Scientist: The target is prefoldin subunit alpha from Ignisphaera.

Its sequence is: MSSEKTRLEEAIQQLLAQLDELREAIRVVQARSLALSSEIQEIRMAYETLSNIQKLAHREVLASLDRNGYVFTKAQLLVTDEAIVRIGKEYYAALPIDKAKSILTDYEKDLTEELRETESELRKLTELYNQVQKRIQEYATSLQRLEEGLKSSR

The starting minibinder is: GGLIHLDIELFDADGNQLDPPADAASVDVPADASDDEKKEAVGALVRAAVRFLASRSSLTRADERQVFRRLLAIFLGRDGVPATDEDSRRQFAR

The two are predicted to dock like this:
């Protein structure tokens, strides 16, 4: 009776710790999923811009001076048949528009695969979280029954 | 008969154009070379370019894989239009 109560209490505490670890893992994986989705959208926007860049030849455009669109200046594109594209780390390469678009397509495919893997991991973690939560509830019910039994057996 | 000139113009994050050695910057390939010979020439160029970039900074293995894959895709990869060995029309884009 006392040993069984102690075992149930210890099991509940271990499961509660596991639940906290799972909650944090889920948060990290969710954040990664959102970052990947955002990056894919940026790639798609860049691809669309390159598809239309030659229409902007010899025209004034607005160039953003900050990442959030608070300040713009008027500019004219010097080159519309070529783009400088990030190829990794801190390095870039100058490419014709068609090749730049090809790199963006390949990058999107890689990111999409990574996103699918991340979403699969999230589903697995969520399922495990629900299983642990259910076991905590089962042990809590067993502990309550044990305590009620002790009161009645007196 | 003739040569196909393949080259890479590389830049750092500050916008400075890099000056790699010749074997990391360009290659000439005979226009009538086999597909395998062209792939080998491109592979050699890209490997030399990655070695050059690694000599400038400490690249992790993941960084090297990303740069290698992206540089290789410039010459051997296809955009949203699949390439086949029988589709020589796509060579006009180079």
């Amino acid at each position: 009776m006392s040993s069984e109560k102690t075992r149930l209490e210890e099991a509940i505490q271990q499961l509660l710790a596991q639940l906290d670890e799972l909650r944090e893992a889920i948060r990290v994986v969710q954040a990664r999923s959102l970052a990947l989705s955002s990056e894919i959208q940026e790639i798609r926007m860049a691809y669309e811009t390159l598809s239309n860049i030659q229409k902007l030849a010899h025209r004034e455009v607005l160039a953003s001076l900050d990442r959030n669109g608070y300040v713009f200046t008027k500019a004219q594109l010097l080159v519309t048949d070529e783009a400088i594209v990030r190829i990794g780390k801190e390095y870039y390469a100058a490419l014709p528009i068609d090749k730049a678009k090809s790199i963006l397509t390949d990058y999107e495919k890689d990111l999409t695969e990574e996103l699918r893997e991340t979403e699969s991991e999230l589903r697995k973690l969520t399922e495990l979280y629900n299983q642990v939560q259910k076991r905590i509830q089962e042990y809590a019910t067993s502990l309550q029954r044990l305590e009620e039994g002790l009161k009645s057996s007196r | 008969g003739g040569l196909i000139h393949l080259d890479i113009e590389l830049f750092d994050a500050d916008g400075n154009q890099l000056d790699p050695p010749a074997d990391a910057a360009s290659v000439d390939v005979p226009a009538d070379a086999s597909d395998d010979e062209k792939k080998e020439a491109v592979g050699a160029l890209v490997r030399a370019a990655v070695r050059f970039l690694a000599s400038r900074s400490s690249l992790t293995r993941a960084d090297e894989r990303q740069v290698f894959r992206r540089l290789l895709a410039i010459f051997l990869g296809r955009d949203g239009v699949p390439a086949t060995d029988e589709d020589s029309r796509r060579q006009f884009a180079r």

Colleague: The structures and binding effects are all computed rather than measured, so they may be mistaken.

Scientist: Binder Leu10 grazes target Ile87, Tyr92 and Ala93. What's the binding verdict on Leu10→Met?

Colleague: No real change is predicted, so the starting design remains the incumbent. Methionine only brushes target Tyr92 and Ala93, apparently trading one marginal hydrophobic contact for another.

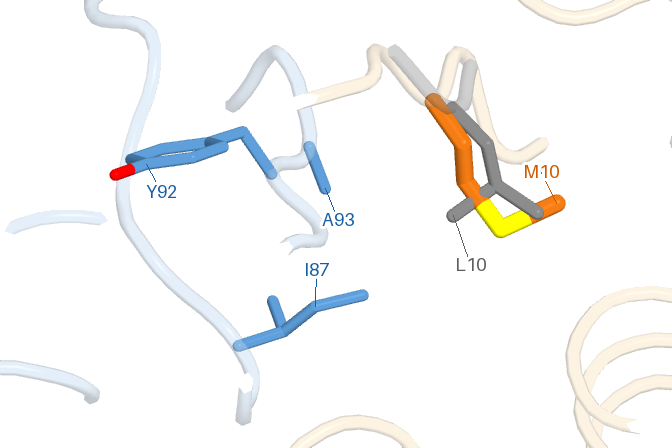
Leu10→Met beside target Ile87, Tyr92 and Ala93, with the old side chain gray, the new one orange and target residues blue. These views use one predicted model apiece and draw its polar contacts as dashes; only those that persist from model to model count as bonds in the text.

Scientist: Binder Ser57 hydrogen-bonds to target Tyr91, while binder Gly80 has no lasting contact. Does Ser57→Trp/Gly80→Asn, in the loops, improve binding?

Colleague: No, predicted binding is on a par. Tryptophan lies against target Glu90 and Tyr91 and hydrogen-bonds to Glu90, while asparagine stays unengaged. The binder shifts, and the contacts it gains probably offset those it loses.

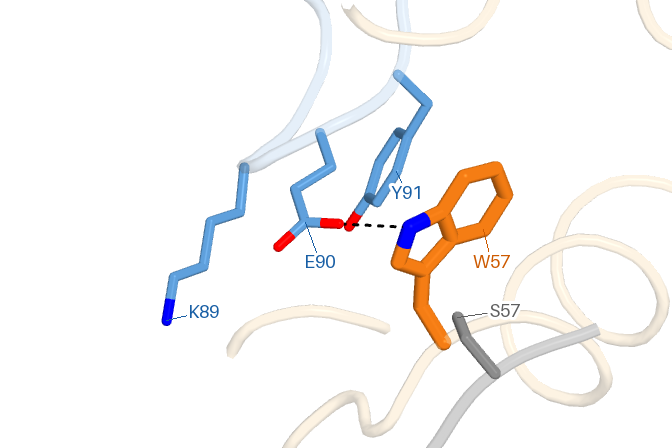
Ser57→Trp beside target Lys89, Glu90 and Tyr91.

Scientist: Binder Ala13 shares a backbone hydrogen bond with target Glu90, and binder Leu53 rests on target Tyr91. Is Ala13→Phe/Leu53→Asp a stronger binder?

Colleague: No, it is predicted to be far weaker, with no reliable pose. Putting a charge where leucine covers an aromatic ring is plausibly costly, though the phenylalanine may contribute.

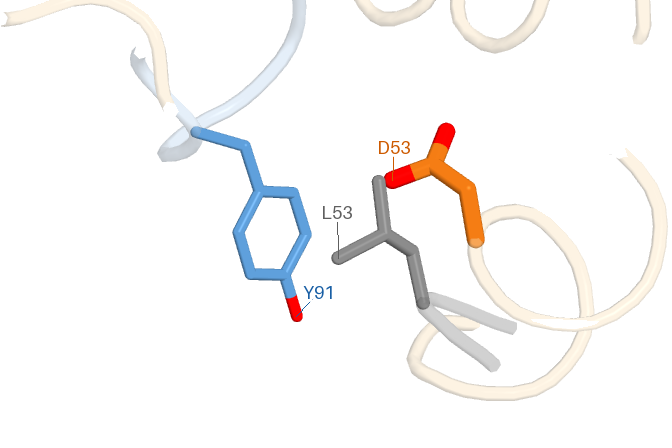
Leu53→Asp beside target Tyr91, overlaid on the incumbent's pose.

Scientist: Binder Leu10 and Gln66 both skim target Ile87. Imagine Leu10→Val/Gln66→Tyr: how would its affinity compare?

Colleague: Its predicted affinity is lower. The variant cannot be placed with confidence, and the faint original contacts don't explain the loss.

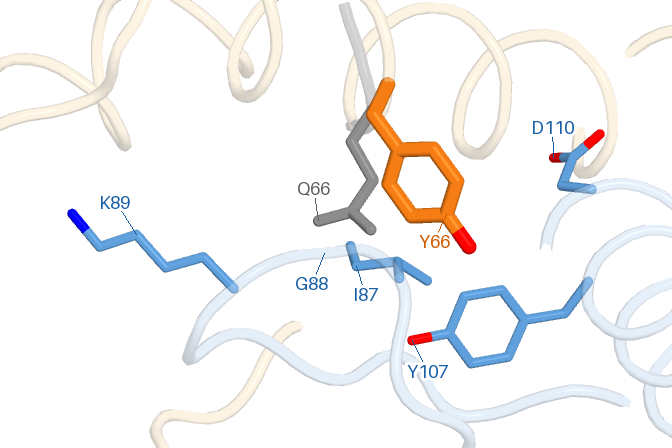
Gln66→Tyr near target Ile87, Tyr107 and Asp110.

Scientist: In the binder's second helix, Leu71 sits against target Ile87, and Ile74 against target Leu95. What's the verdict on Leu71→Tyr/Ile74→Arg?

Colleague: Unfavorable: weaker predicted binding, and an uncertain pose. A bulky ring and a charge may suit this aliphatic patch poorly, but their effects can't be separated here.

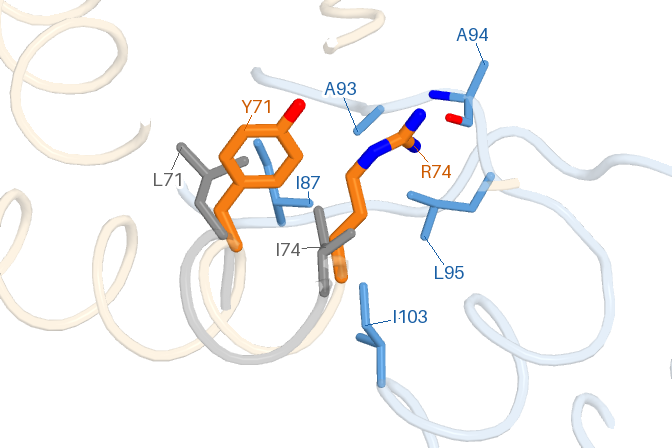
Leu71→Tyr/Ile74→Arg near target Ile87, Leu95 and Ile103, overlaid on the incumbent's pose.

Scientist: Does Leu71→Phe alone, at that same contact with target Ile87, improve binding?

Colleague: No, predicted binding declines, and no dependable pose emerges. Phenylalanine is still hydrophobic, so the trouble is probably size or shape: a rigid ring may not fit where leucine does.

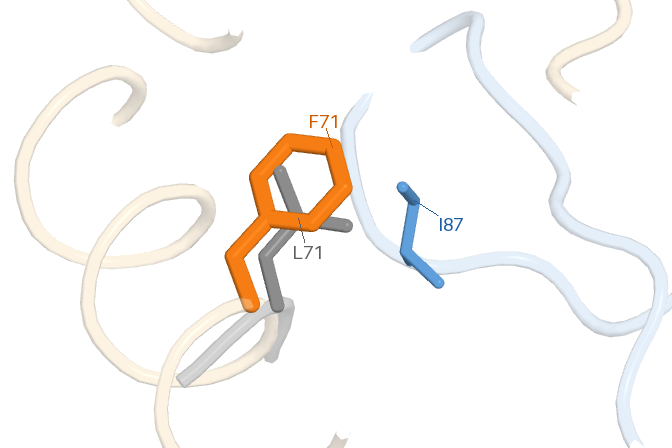
Leu71→Phe beside target Ile87.

Scientist: Leu53→Val/Ile74→Val changes the side chains meeting target Tyr91 and Leu95, respectively. Is it stronger than the incumbent?

Colleague: No, far weaker in the prediction, with no trustworthy pose. Valine may fall short of target Tyr91, and it is a poor helix former, but neither substitution is isolated.

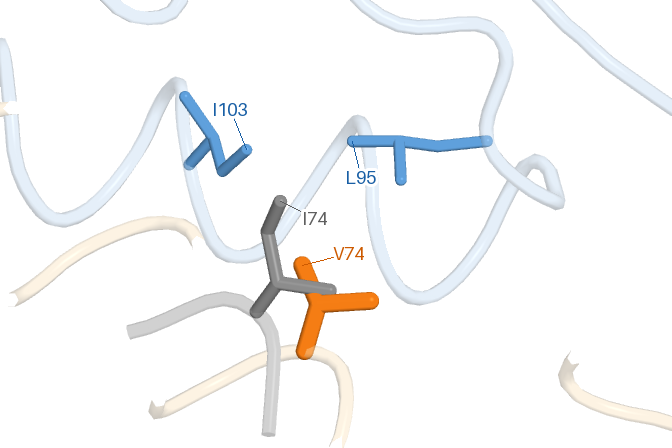
Ile74→Val near target Leu95 and Ile103.

Scientist: Binder Phe11 nestles among target Ile84, Tyr92 and Ala94, pairing backbones with Tyr92. Imagine Phe11→Thr/Leu53→Met, which also changes the leucine on target Tyr91. How would affinity compare?

Colleague: Expect lower affinity. The pose is unresolved, but threonine probably cannot cover the surface that the ring does. The methionine could also play a part.

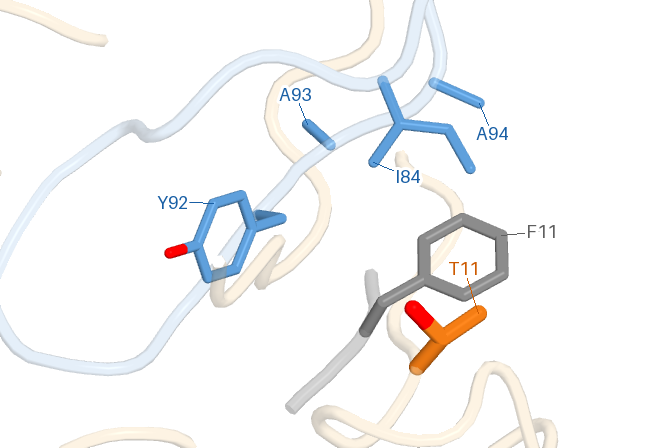
Phe11→Thr near target Ile84, Tyr92 and Ala94, overlaid on the incumbent's pose.

Scientist: What's the verdict on Ala13→Met, where the binder's loop bonds to the backbone of target Glu90?

Colleague: Indifferent: no real change in predicted binding. The hydrogen bond survives, and methionine adds packing against target Glu90. The backbone seems to do the useful work here.

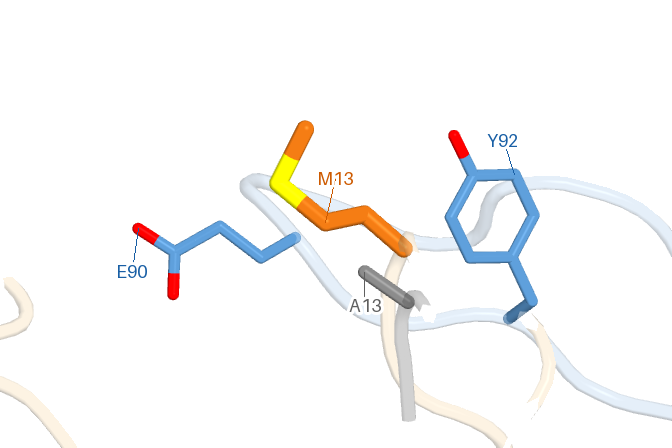
Ala13→Met beside target Glu90 and Tyr92.

Scientist: Binder Val67, in the second helix, lies over target Ile87 and Gly88. Does Val67→Ile improve binding?

Colleague: Yes, predicted binding improves, and this variant becomes the incumbent. Isoleucine covers the same residues, and its extra carbon probably fills the space beside the glycine more snugly. Binder Arg70 also gains a hydrogen bond to the backbone of target Ile87 and a salt bridge with target Asp106.

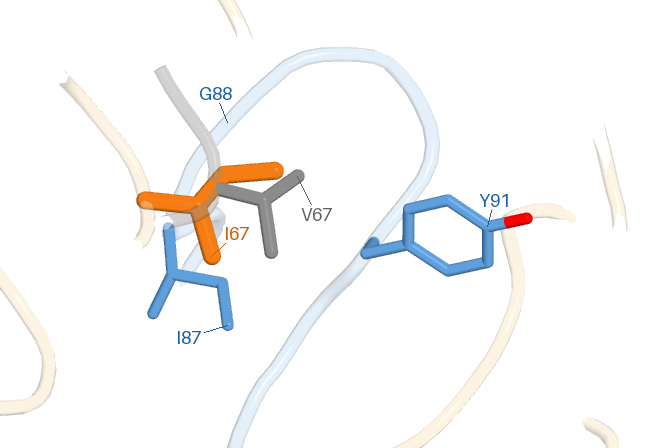
Val67→Ile beside target Ile87, Gly88 and Tyr91.

Scientist: Binder Arg56 just reaches target Tyr91, and the binder's own Gln91 has no stable contact. Is Arg56→Pro/Gln91→Phe stronger than the new incumbent?

Colleague: No, it is predicted to be equivalent, and isn't kept. Proline still only grazes target Tyr91, and phenylalanine finds no partner. Both positions seem peripheral.

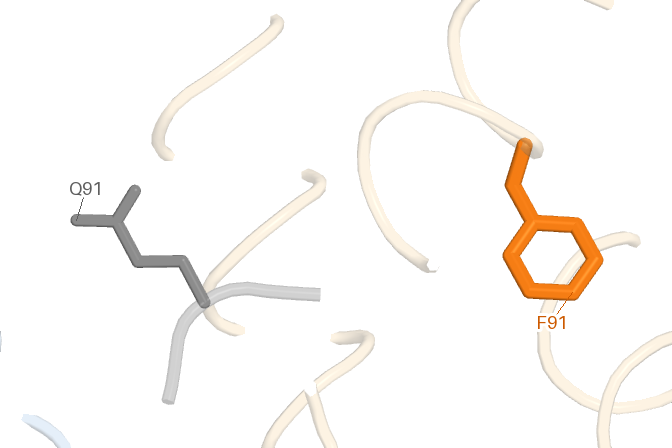
Gln91→Phe, with the incumbent overlaid on the variant's pose and no target residue near enough to draw.

Scientist: Imagine Ala13→Thr/Leu71→Lys, at the backbone bond to target Glu90 and the contact with target Ile87. How would affinity compare?

Colleague: Predicted affinity is far lower, without a credible pose. Burying lysine's charge against isoleucine is the likelier cause, although threonine's share is unknown.

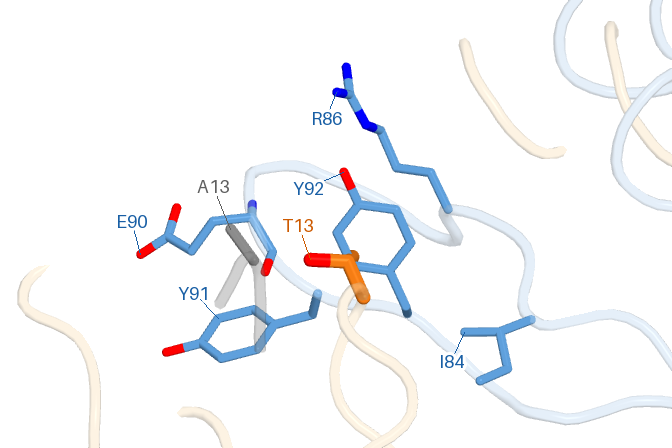
Ala13→Thr near target Glu90, Tyr91 and Tyr92, overlaid on the incumbent's pose.

Scientist: Binder Glu9 touches target Ala94 and pairs with its backbone, while binder Ile67 covers target Ile87 and Gly88. What's the verdict on Glu9→Leu/Ile67→Asn?

Colleague: Unfavorable: much weaker predicted binding, and no settled pose. Leucine could in principle keep the backbone bond, so I suspect the polar asparagine at a hydrophobic contact, though the pair doesn't prove it.

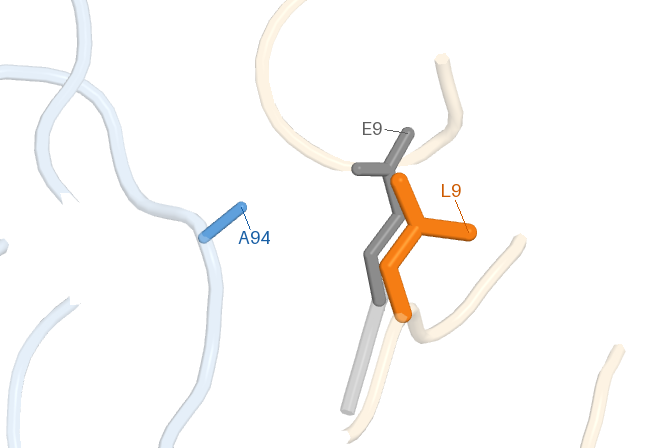
Glu9→Leu beside target Ala94.

Scientist: Binder Gln66 brushes target Ile87 and Asp110, and binder Arg78 makes no persistent contact. Does Gln66→Thr/Arg78→Met improve binding?

Colleague: Yes, modelled binding improves, and both substitutions carry forward. Threonine only skims target Asp110, while methionine settles against target Pro96 and Lys99. A neutral, hydrophobic side chain plausibly suits the proline ring and lysine stem better than another positive charge, but the credit may be shared.

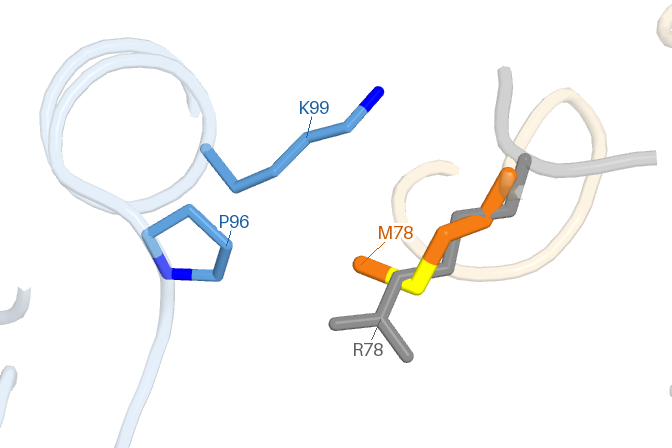
Arg78→Met beside target Pro96 and Lys99.

Scientist: Binder Arg69 and Arg70 both form salt bridges with target Asp106 and Asp110. Arg70 also leans on target Ile103 and Tyr107, and hydrogen-bonds to that tyrosine and the backbone of target Ile87. Is Arg69→His/Arg70→Gln stronger?

Colleague: No, it is predicted to be weaker. Histidine hardly reaches target Asp106, while glutamine packs against target Ile87, Ile103 and Tyr107. With packing still present, the lost salt bridges and hydrogen bonds probably explain the decline.

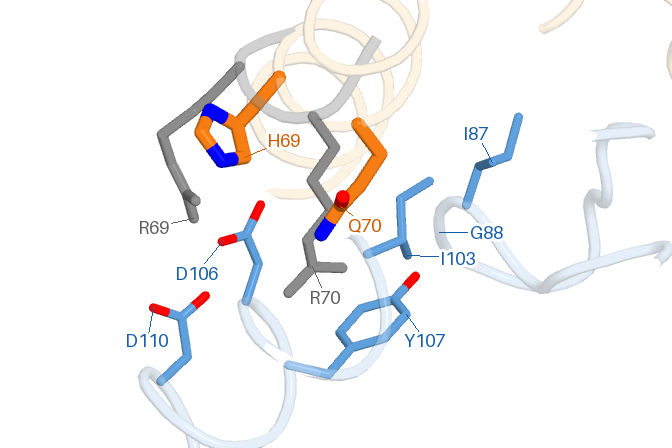
Arg69→His/Arg70→Gln near target Ile87, Ile103, Asp106, Tyr107 and Asp110.

Scientist: Binder Ile74 now contacts target Leu95, Lys99 and Ile103, whereas binder Asp79 has no regular partner on the target. Imagine Ile74→Ala/Asp79→Leu: how would affinity compare?

Colleague: Predicted affinity is higher, making this the incumbent. Alanine keeps only target Leu95, and the new leucine remains unengaged. However, binder Phe75 now reaches target Leu95, and binder Arg70 regains packing against target Ile87. A smaller side chain may let the helix settle closer, though the leucine could help indirectly.

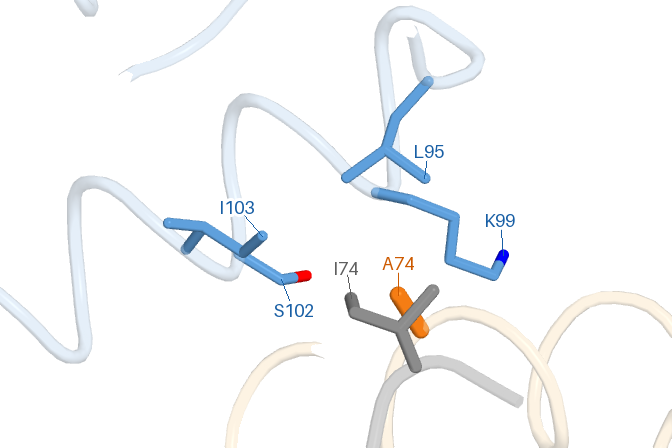
Ile74→Ala near target Leu95, Lys99 and Ile103.

Scientist: Which design comes out best overall?

Colleague: The one carrying Gln66→Thr/Val67→Ile/Ile74→Ala/Arg78→Met/Asp79→Leu. It is predicted to bind far better than the start, with a confidently modelled interface.

Its sequence is: GGLIHLDIELFDADGNQLDPPADAASVDVPADASDDEKKEAVGALVRAAVRFLASRSSLTRADERTIFRRLLAAFLGMLGVPATDEDSRRQFAR

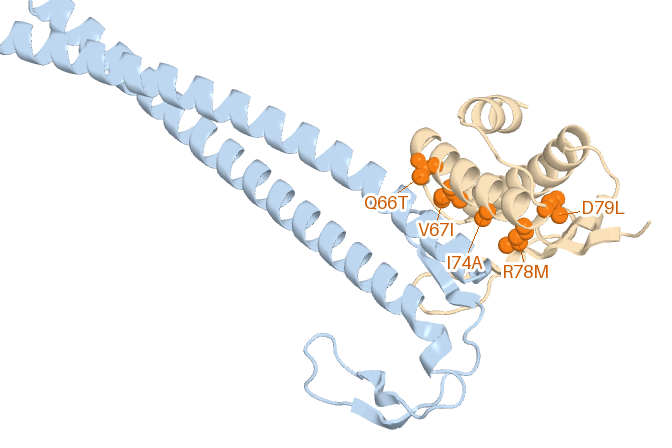
The final complex, with the target pale blue, the binder pale orange and side chains that differ from the start as orange spheres.

Scientist: So what does this target want from a binder?

Colleague: The predictions favor backbone pairing from binder positions 9, 11 and 13 to target Ala94, Tyr92 and Glu90, with binder Phe11 covering target Ile84 and Tyr92. They also favor aliphatic side chains of the fitting shape: binder Leu53 on target Tyr91, and binder Ile67 and Leu71 around target Ile87. Along the binder's second helix, Arg69 and Arg70 answer the target's acidic Asp106 and Asp110. Further on, the best design places a small Ala74 and an aromatic Phe75 against target Leu95, and Met78 against target Pro96 and Lys99.

They argue against rings or charge at binder position 71, polar residues at 53 or 67, shrinking Phe11 or Leu53, and giving up the arginine pair. Most of those warnings come from paired substitutions. The clearest single-position predictions favor isoleucine over valine at 67, and leucine over phenylalanine at 71.